# A minibinder against an HTH arsR-type domain-containing protein

A tryptophan near the end of the target sequence marks a largely helical site, where aromatic and aliphatic side chains mix with charged ones. The target is an HTH arsR-type domain-containing protein, and its partner is a 78-residue minibinder. All structures and binding effects here are computed predictions, not experimental measurements.

Target sequence: MTSTDPFAAIADPHRRHLLEELRRAPRTVGELAEGLPISRPAVSQHLKALLDCNLVVVNVAGTRRIYSVNNSGFDRLNLWLDQFWS

Starting binder: SEELRREIRRALLRLADAVERAGSPERFTDADLRREFAELAREPRGRGILFLLEALLAAALVSDDVARELLRKARAAR

Predicted complex (target, then binder):
């Protein structure tokens, strides 16, 4: 019900921080966890929420999972906002 | 509710105008948002709208398409 709403996904301050870091460069969970006062499993759960909303993508490079912003995933947010611009 | 939808639209237009006056989403900070929309924090419904504006501003910093749409809609609404 609520897990795919991009506004709900962006509303969390930790998830906003993750998106801002990922805009600067693709990063691993470990790299992202260094910037937040929460556990690595908690960072992984936040990234899963962003992935489920298509706001990020993950690419496997050898044994590493590297996350980056999915620019096209924000199209849903723009469509959702259109209901308020009439 | 229709009243809430109308309030959200007004808030969105105010935000777009503020971002345009600043020149870009990067120039309009969270502190600016809290200052210019301070009246919203007085009530629970307004705090919900303020939270929405914060999320939209964050999205506009991450997505150029969101930023362009925000500014384009504000210009069309004038």
């Amino acid at each position: 019900m609520t897990s795919t709403d991009p506004f709900a996904a962006i509303a969390d301050p930790h998830r906003r921080h993750l998106l801002e870091e990922l805009r600067r460069a693709p990063r691993t969970v470990g790299e992202l966890a260094e910037g937040l006062p929460i556990s690595r499993p908690a960072v992984s759960q936040h990234l899963k929420a962003l992935l489920d909303c298509n706001l990020v993508v993950v690419n496997v490079a050898g044994t590493r999972r590297i996350y980056s912003v999915n620019n096209s995933g924000f199209d849903r947010l723009n469509l959702w906002l259109d209901q308020f611009w009439s | 509710s229709e009243e809430l939808r109308r309030e959200i639209r007004r808030a969105l237009l105010r935000l777009a105008d503020a971002v345009e006056r600043a020149g870009s989403p990067e120039r309009f900070t969270d502190a600016d948002l809290r200052r210019e929309f301070a009246e919203l924090a007085r009530e629970p419904r307004g705090r919900g709208i303020l939270f929405l504006l914060e999320a939209l501003l964050a999205a506009a910093l991450v997505s150029d398409d969101v930023a362009r749409e925000l500014l384009r809609k504000a210009r069309a609404a004038r």

Every mutation is in the binder, and each variant is compared with the baseline, the best design up to that point.

## The aromatic surface around target Phe7, Phe74 and Trp85

Is L52P likely to hurt the interaction with the target? Yes, it is predicted to hurt. Binder Leu52, in helix 3, rests against target Phe7 and Trp80, whereas the proline variant has no reliable bound arrangement. Proline probably disturbs the helix as well as removing leucine's packing, so Leu52 stays.

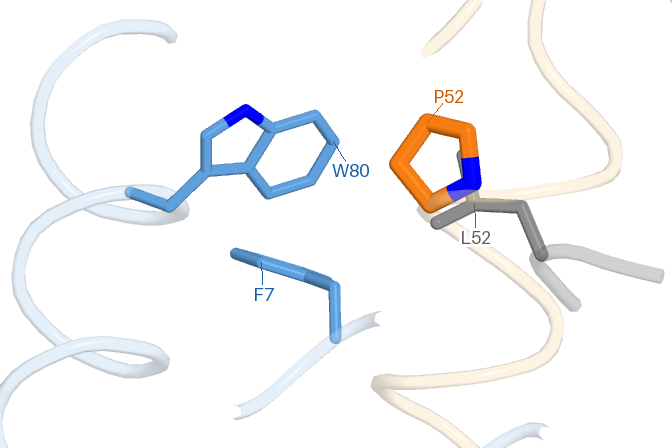
L52P beside target Phe7 and Trp80, with the old side chain gray, the new one orange and target residues blue. Only one of the repeated predictions is pictured each time, with dashes for its possible hydrogen bonds; a bond that most other predictions lack is treated as absent in the text.

With V66E+K73R, does the binder become less sticky toward the target? Yes, it is modelled as less sticky, and both mutations are dropped. In binder helix 4, Val66 touches target Phe74 and Lys73 lies against target Trp85. The variant cannot be placed with confidence. A charged glutamate beside an aromatic ring is a plausible cause, but neither mutation is tested alone.

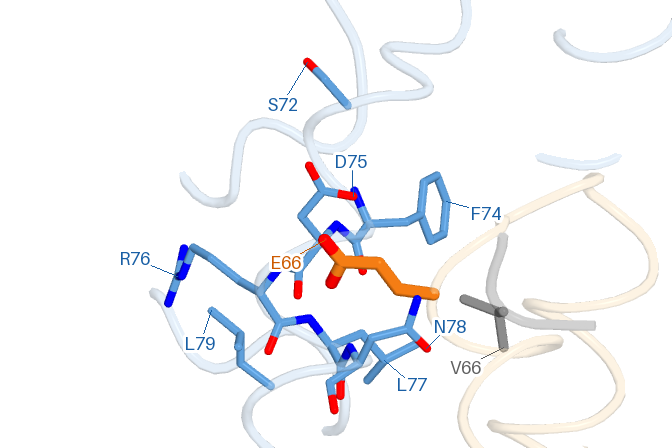
V66E laid onto the earlier design's pose, near target Phe74, Asp75, Leu77 and Asn78.

Is R9F+F51L an improvement over the baseline? Yes, it is a predicted improvement and becomes the new baseline. In binder helix 1, Arg9 meets target Phe84, while Phe9 reaches Trp85 as well. In helix 3, Phe51 touches target Ala11, but Leu51 finds no lasting partner. Elsewhere, binder Lys73 gains target Leu81, and binder Leu70 loses target Trp85. The added aromatic packing may help, though either mutation could be responsible.

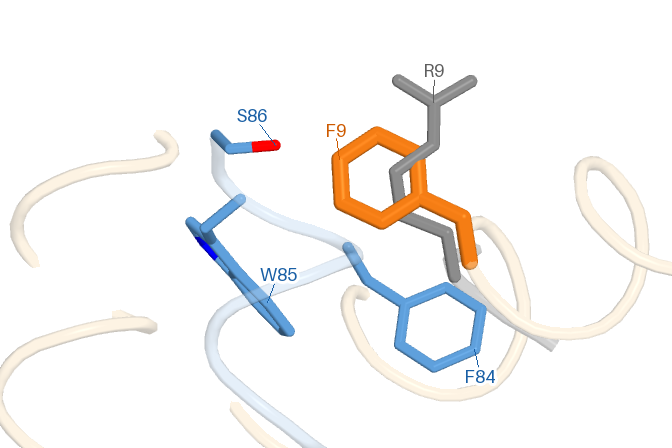
R9F beside target Phe84, Trp85 and Ser86.

What is the net effect of L56K on binding? A large predicted loss, so Leu56 remains. This helix 3 leucine sits against target Leu81, and with lysine no dependable complex emerges. The likely cost is burying a charge against a hydrocarbon side chain.

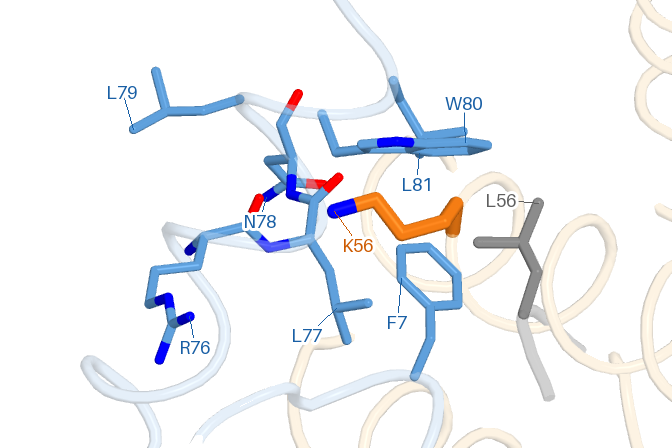
L56K laid onto the earlier design's pose, near target Phe7, Trp80 and Leu81.

Is it fair to say that K73W outperforms the baseline? No, it is predicted to do far worse and is set aside. Binder Lys73 lies along target Leu81 and Trp85 and forms a salt bridge with Asp82; the variant's placement is uncertain. Lysine seems to suit this mixed patch because it offers both a flexible carbon chain and a positive tip, which tryptophan lacks.

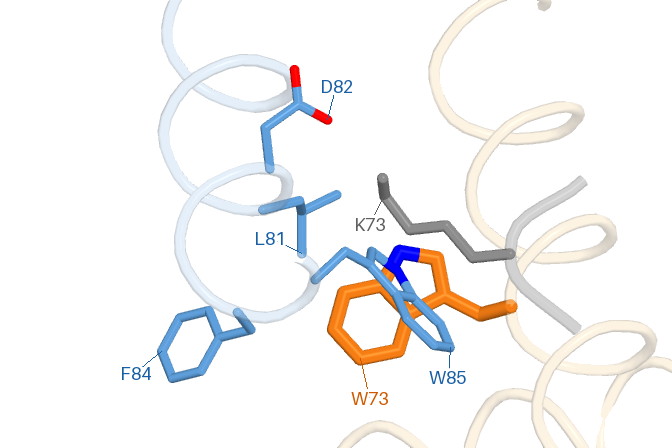
K73W beside target Leu81, Asp82, Phe84 and Trp85.

Is R5M+L52M likely to hurt the interaction? No, predicted binding stays about the same, and the baseline is unchanged. In binder helix 1, Met5 keeps Arg5's packing against target Phe84 but loses its hydrogen bond to the backbone of target Gln83. Binder Met52, like leucine, meets target Phe7 and Trp80. Flexible, nonpolar methionine appears to be an adequate substitute, although opposing effects could cancel.

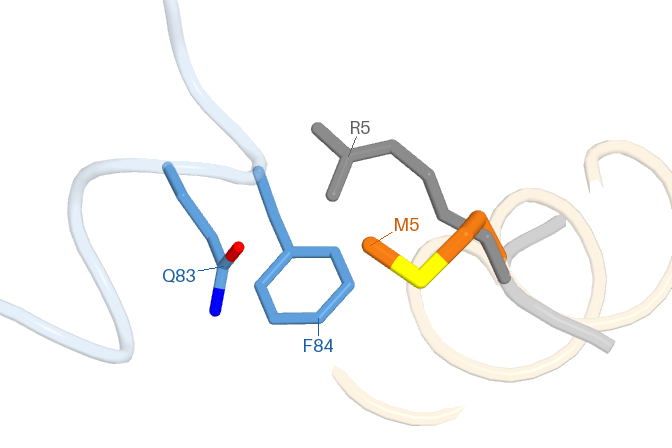
R5M beside target Gln83 and Phe84.

Does F9I make the binder less sticky? Yes, far less sticky in the prediction, so Phe9 stays. Its ring lies against target Phe84 and Trp85, while the isoleucine variant has no convincing fit. Hydrophobicity alone seems insufficient here: isoleucine is shorter than phenylalanine or the original arginine and may lack their reach.

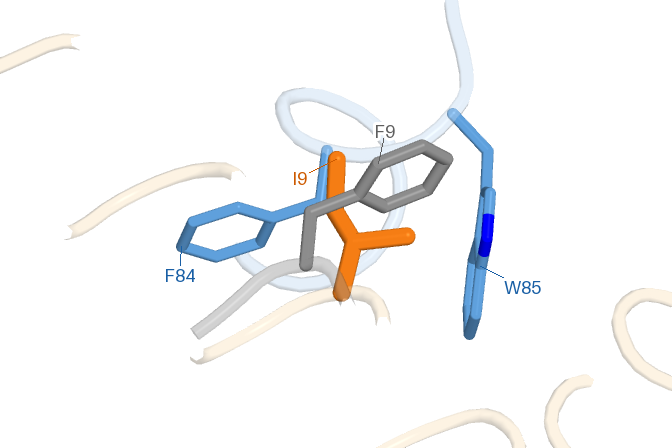
F9I beside target Phe84 and Trp85.

## Binder helix 3 and the surface from target Phe7 to Arg23

Is V62L an improvement over the baseline? No, it is a predicted step backward, and valine is kept. At the end of helix 3, binder Val62 nestles among target Leu19, Val69 and Phe74, with a backbone hydrogen bond to target Arg23. With leucine, the binding arrangement is unresolved, suggesting a pocket too snug for the longer side chain.

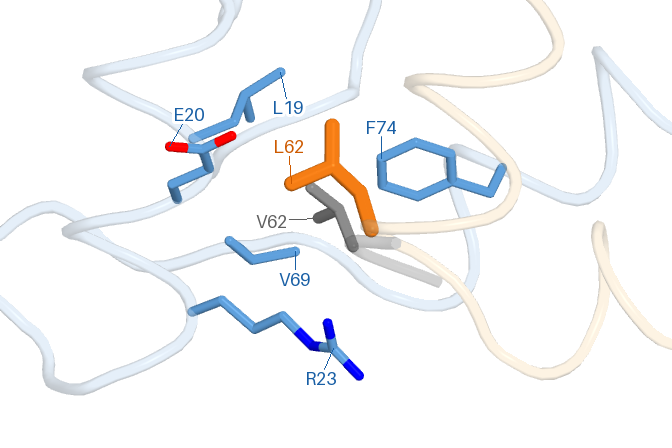
V62L among target Leu19, Arg23, Val69 and Phe74.

What is the net effect of F9I+L56D+S63F? A large loss in computed binding, and none is retained. In the baseline, binder Phe9 meets target Phe84 and Trp85, binder Leu56 meets target Leu81, and the binder's loop residue Ser63 meets target Phe74. The variant yields no trustworthy complex. F9I is already damaging alone, and aspartate, like lysine earlier, puts a charge at nonpolar position 56. The share of each mutation is unknown.

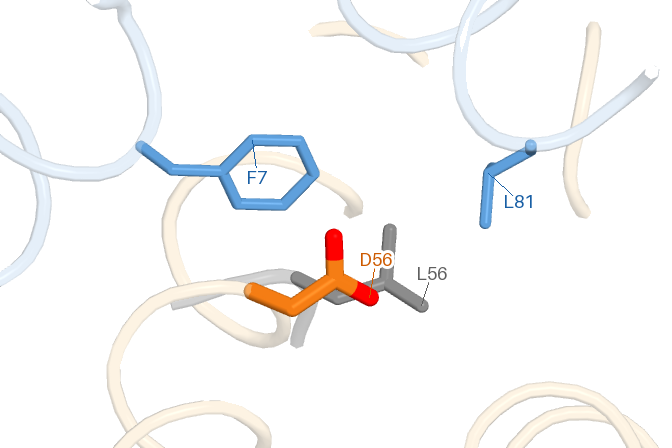
L56D laid onto the earlier design's pose, near target Phe7 and Leu81.

Does L61R outperform the baseline? Yes, it is predicted to bind better and is carried forward. Binder Leu61, late in helix 3, offers only a backbone hydrogen bond to target Arg23. Arginine preserves that bond and adds a salt bridge to target Glu20, which probably explains the gain.

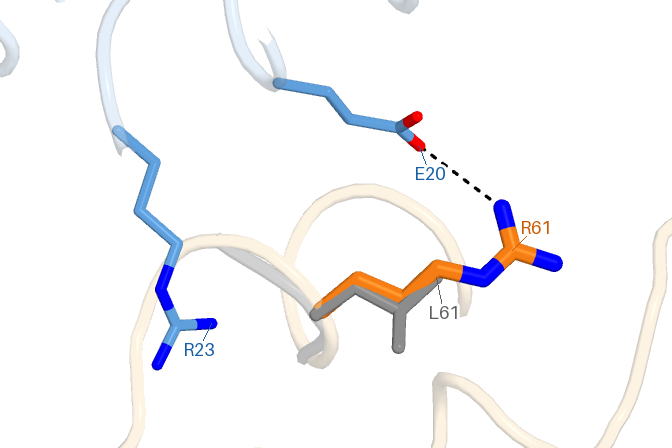
L61R beside target Glu20 and Arg23.

Is A55V likely to hurt the interaction? No, it is expected to help, and it joins the baseline. Binder Ala55, in helix 3, touches target Phe7 and Ile10. Valine also reaches target Ala11, plausibly filling spare nonpolar space. Other contacts shift too: binder Leu51 gains target Phe7, and binder Leu70 and Ala74 gain target Trp85, while binder Phe9 and Lys73 give up some of theirs.

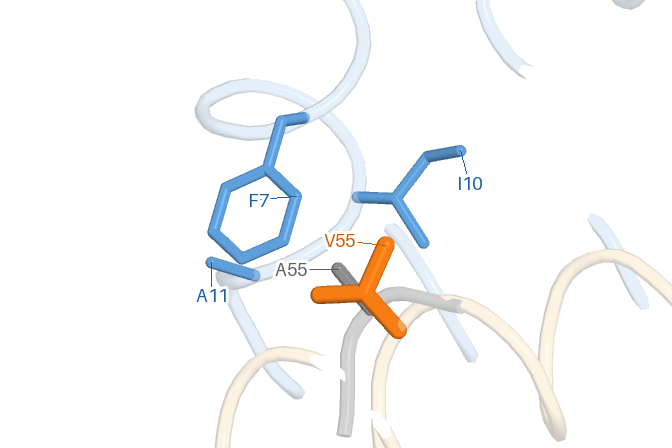
A55V beside target Phe7, Ile10 and Ala11.

With P44S+L51R+V55A, does the binder become less sticky? Yes, it is modelled as far less sticky, so the baseline stands. Along binder helix 3, Pro44 has no regular target partner, Leu51 touches target Phe7, and Val55 covers target Phe7, Ile10 and Ala11. The variant's own contacts cannot be assigned reliably. It undoes the favorable valine and brings a charge toward a nonpolar patch, and both may contribute.

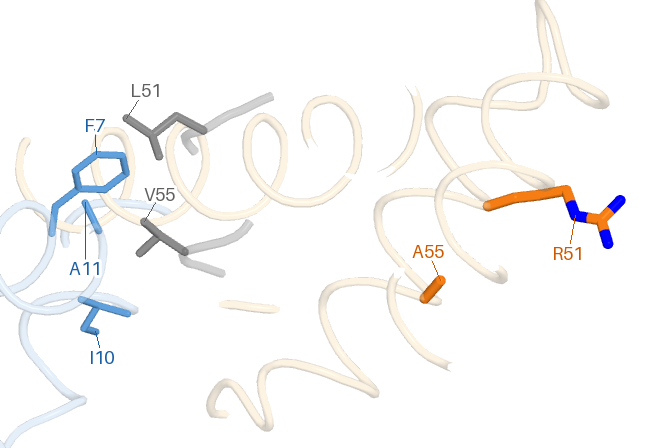
V55A and L51R laid onto the earlier design's pose, near target Phe7, Ile10 and Ala11.

## Binder helix 4 and the neighboring core

Is L70F an improvement over the baseline? No, it is predicted to be on par, and leucine stays. Either side chain at this helix 4 position leans on target Trp85, and the variant loses binder Glu69's contact with target Asn78. The ring finds no new partner, which may be why it adds nothing.

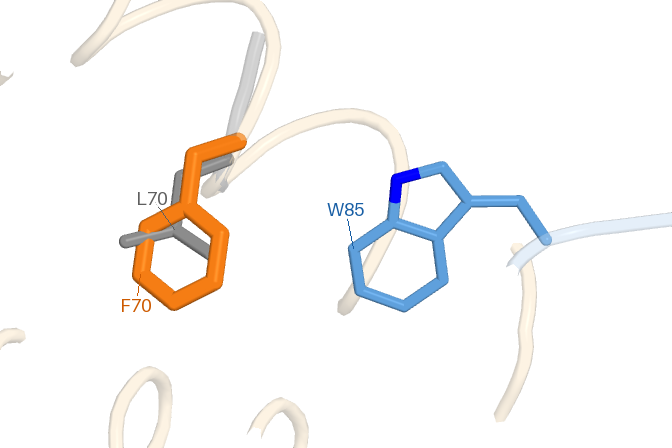
L70F beside target Trp85.

What is the net effect of D64P? A predicted gain in binding, so proline is carried forward. Binder Asp64 forms a salt bridge with target Arg23, whereas Pro64 makes no consistent contact. Binder Leu56 gains target Phe7, and binder Lys73 gains packing against target Leu81 and Asp82, while binder Leu51, Leu70 and Ala74 lose contacts. These exchanges do not clearly explain the result. Proline may steady the start of helix 4, where its rigid ring is more welcome than in mid-helix.

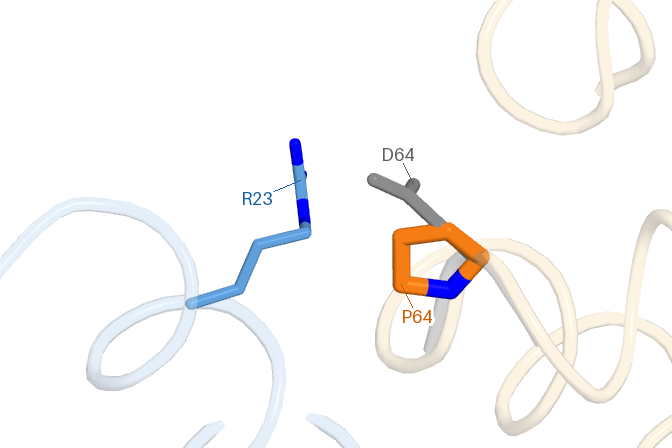
D64P beside target Arg23.

Is it fair to say that V66F outperforms the baseline? No, computed performance is on par, and it is not adopted here. Binder Val66 only grazes target Phe74, Leu77 and Asn78, while phenylalanine settles against these and Leu81. Among other shifts, binder Ser63 gains a hydrogen bond to the backbone of target Asn71, and binder Lys73 loses target Leu81. The contacts leave unexplained why fuller packing brings no gain.

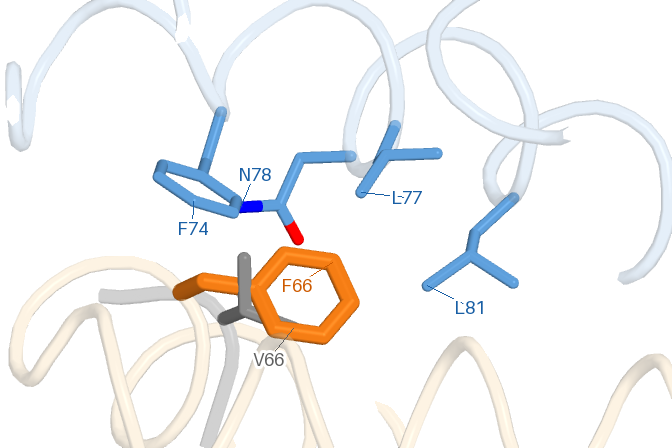
V66F beside target Phe74, Leu77, Asn78 and Leu81.

Is L12G+L52D+D65T likely to hurt the interaction? Yes, it is predicted to hurt badly and is discarded. Binder Leu12, in helix 1, contacts target Leu81, Phe84 and Trp85, and binder Leu52 contacts target Phe7 and Trp80. No credible docked structure remains in the variant. Removing one leucine side chain and replacing the other with a charge probably outweighs any relief of repulsion between binder Asp65 and target Asp75.

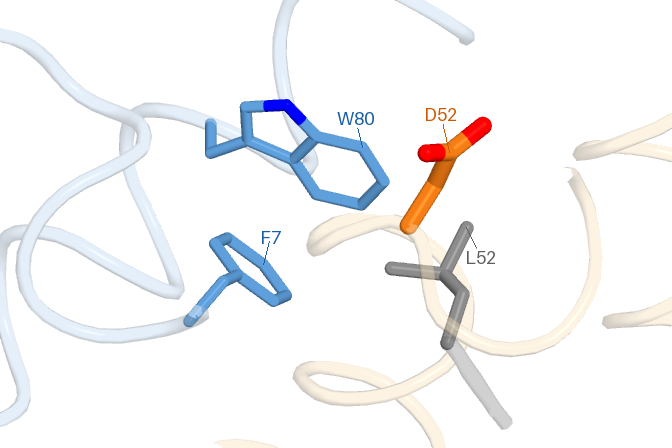
L52D laid onto the earlier design's pose, near target Phe7 and Trp80.

Does F9R+L56V+V66F make the binder less sticky? No, it is predicted to be stickier and becomes the baseline. Binder Arg9 keeps target Phe84 and trades packing against Trp85 for a hydrogen bond to its backbone. Binder Val56 keeps target Leu81 but releases Phe7. Binder Phe66 replaces valine's glancing contacts with packing against target Phe74, Leu77, Asn78 and Leu81, plus a backbone hydrogen bond to Asn78. Binder Ser63 and Asp65 also gain hydrogen bonds to target Asn71. Since V66F alone is neutral, the smaller Val56 may make room for the ring, but no single mutation can be credited.

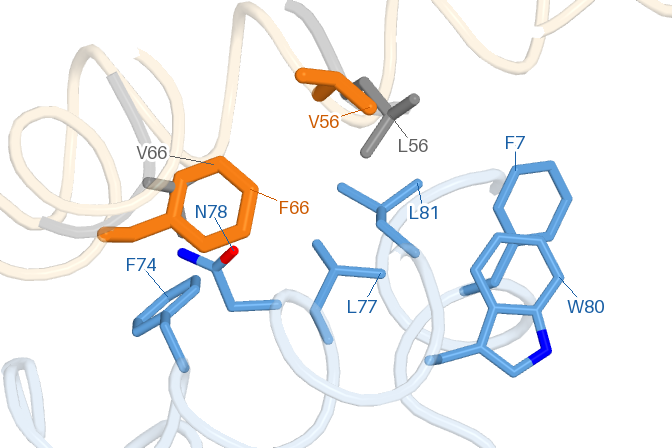
V66F and L56V among target Phe7, Phe74, Leu77, Asn78, Trp80 and Leu81.

## The whole interface

The best design overall carries F51L+A55V+L56V+L61R+D64P+V66F and is predicted to bind far better than the start, with a confidently modelled interface.

Final binder: SEELRREIRRALLRLADAVERAGSPERFTDADLRREFAELAREPRGRGILLLLEVVLAAARVSPDFARELLRKARAAR

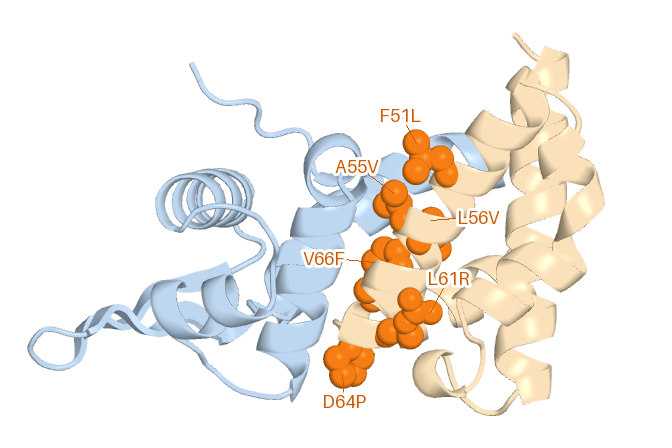
The final complex, with the target pale blue, the binder pale orange and side chains that differ from the start as orange spheres.

The predictions favor a nonpolar core of carefully sized side chains. Binder Leu12 covers target Leu81, Phe84 and Trp85, and binder Leu52 and Val55 cover the patch around target Phe7. Compact Val62 suits the pocket of target Leu19, Val69 and Phe74. Binder Phe66 is favored in the company of Val56 and Arg9.

At the edges, they favor binder Arg61 opposite target Glu20, and binder Lys73 beside target Asp82 and Trp85. Binder position 9 accepts arginine or phenylalanine, and proline suits position 64. They argue against charges at binder positions 52, 56 and possibly 51 and 66, and against proline at 52, isoleucine at 9, leucine at 62 and tryptophan at 73.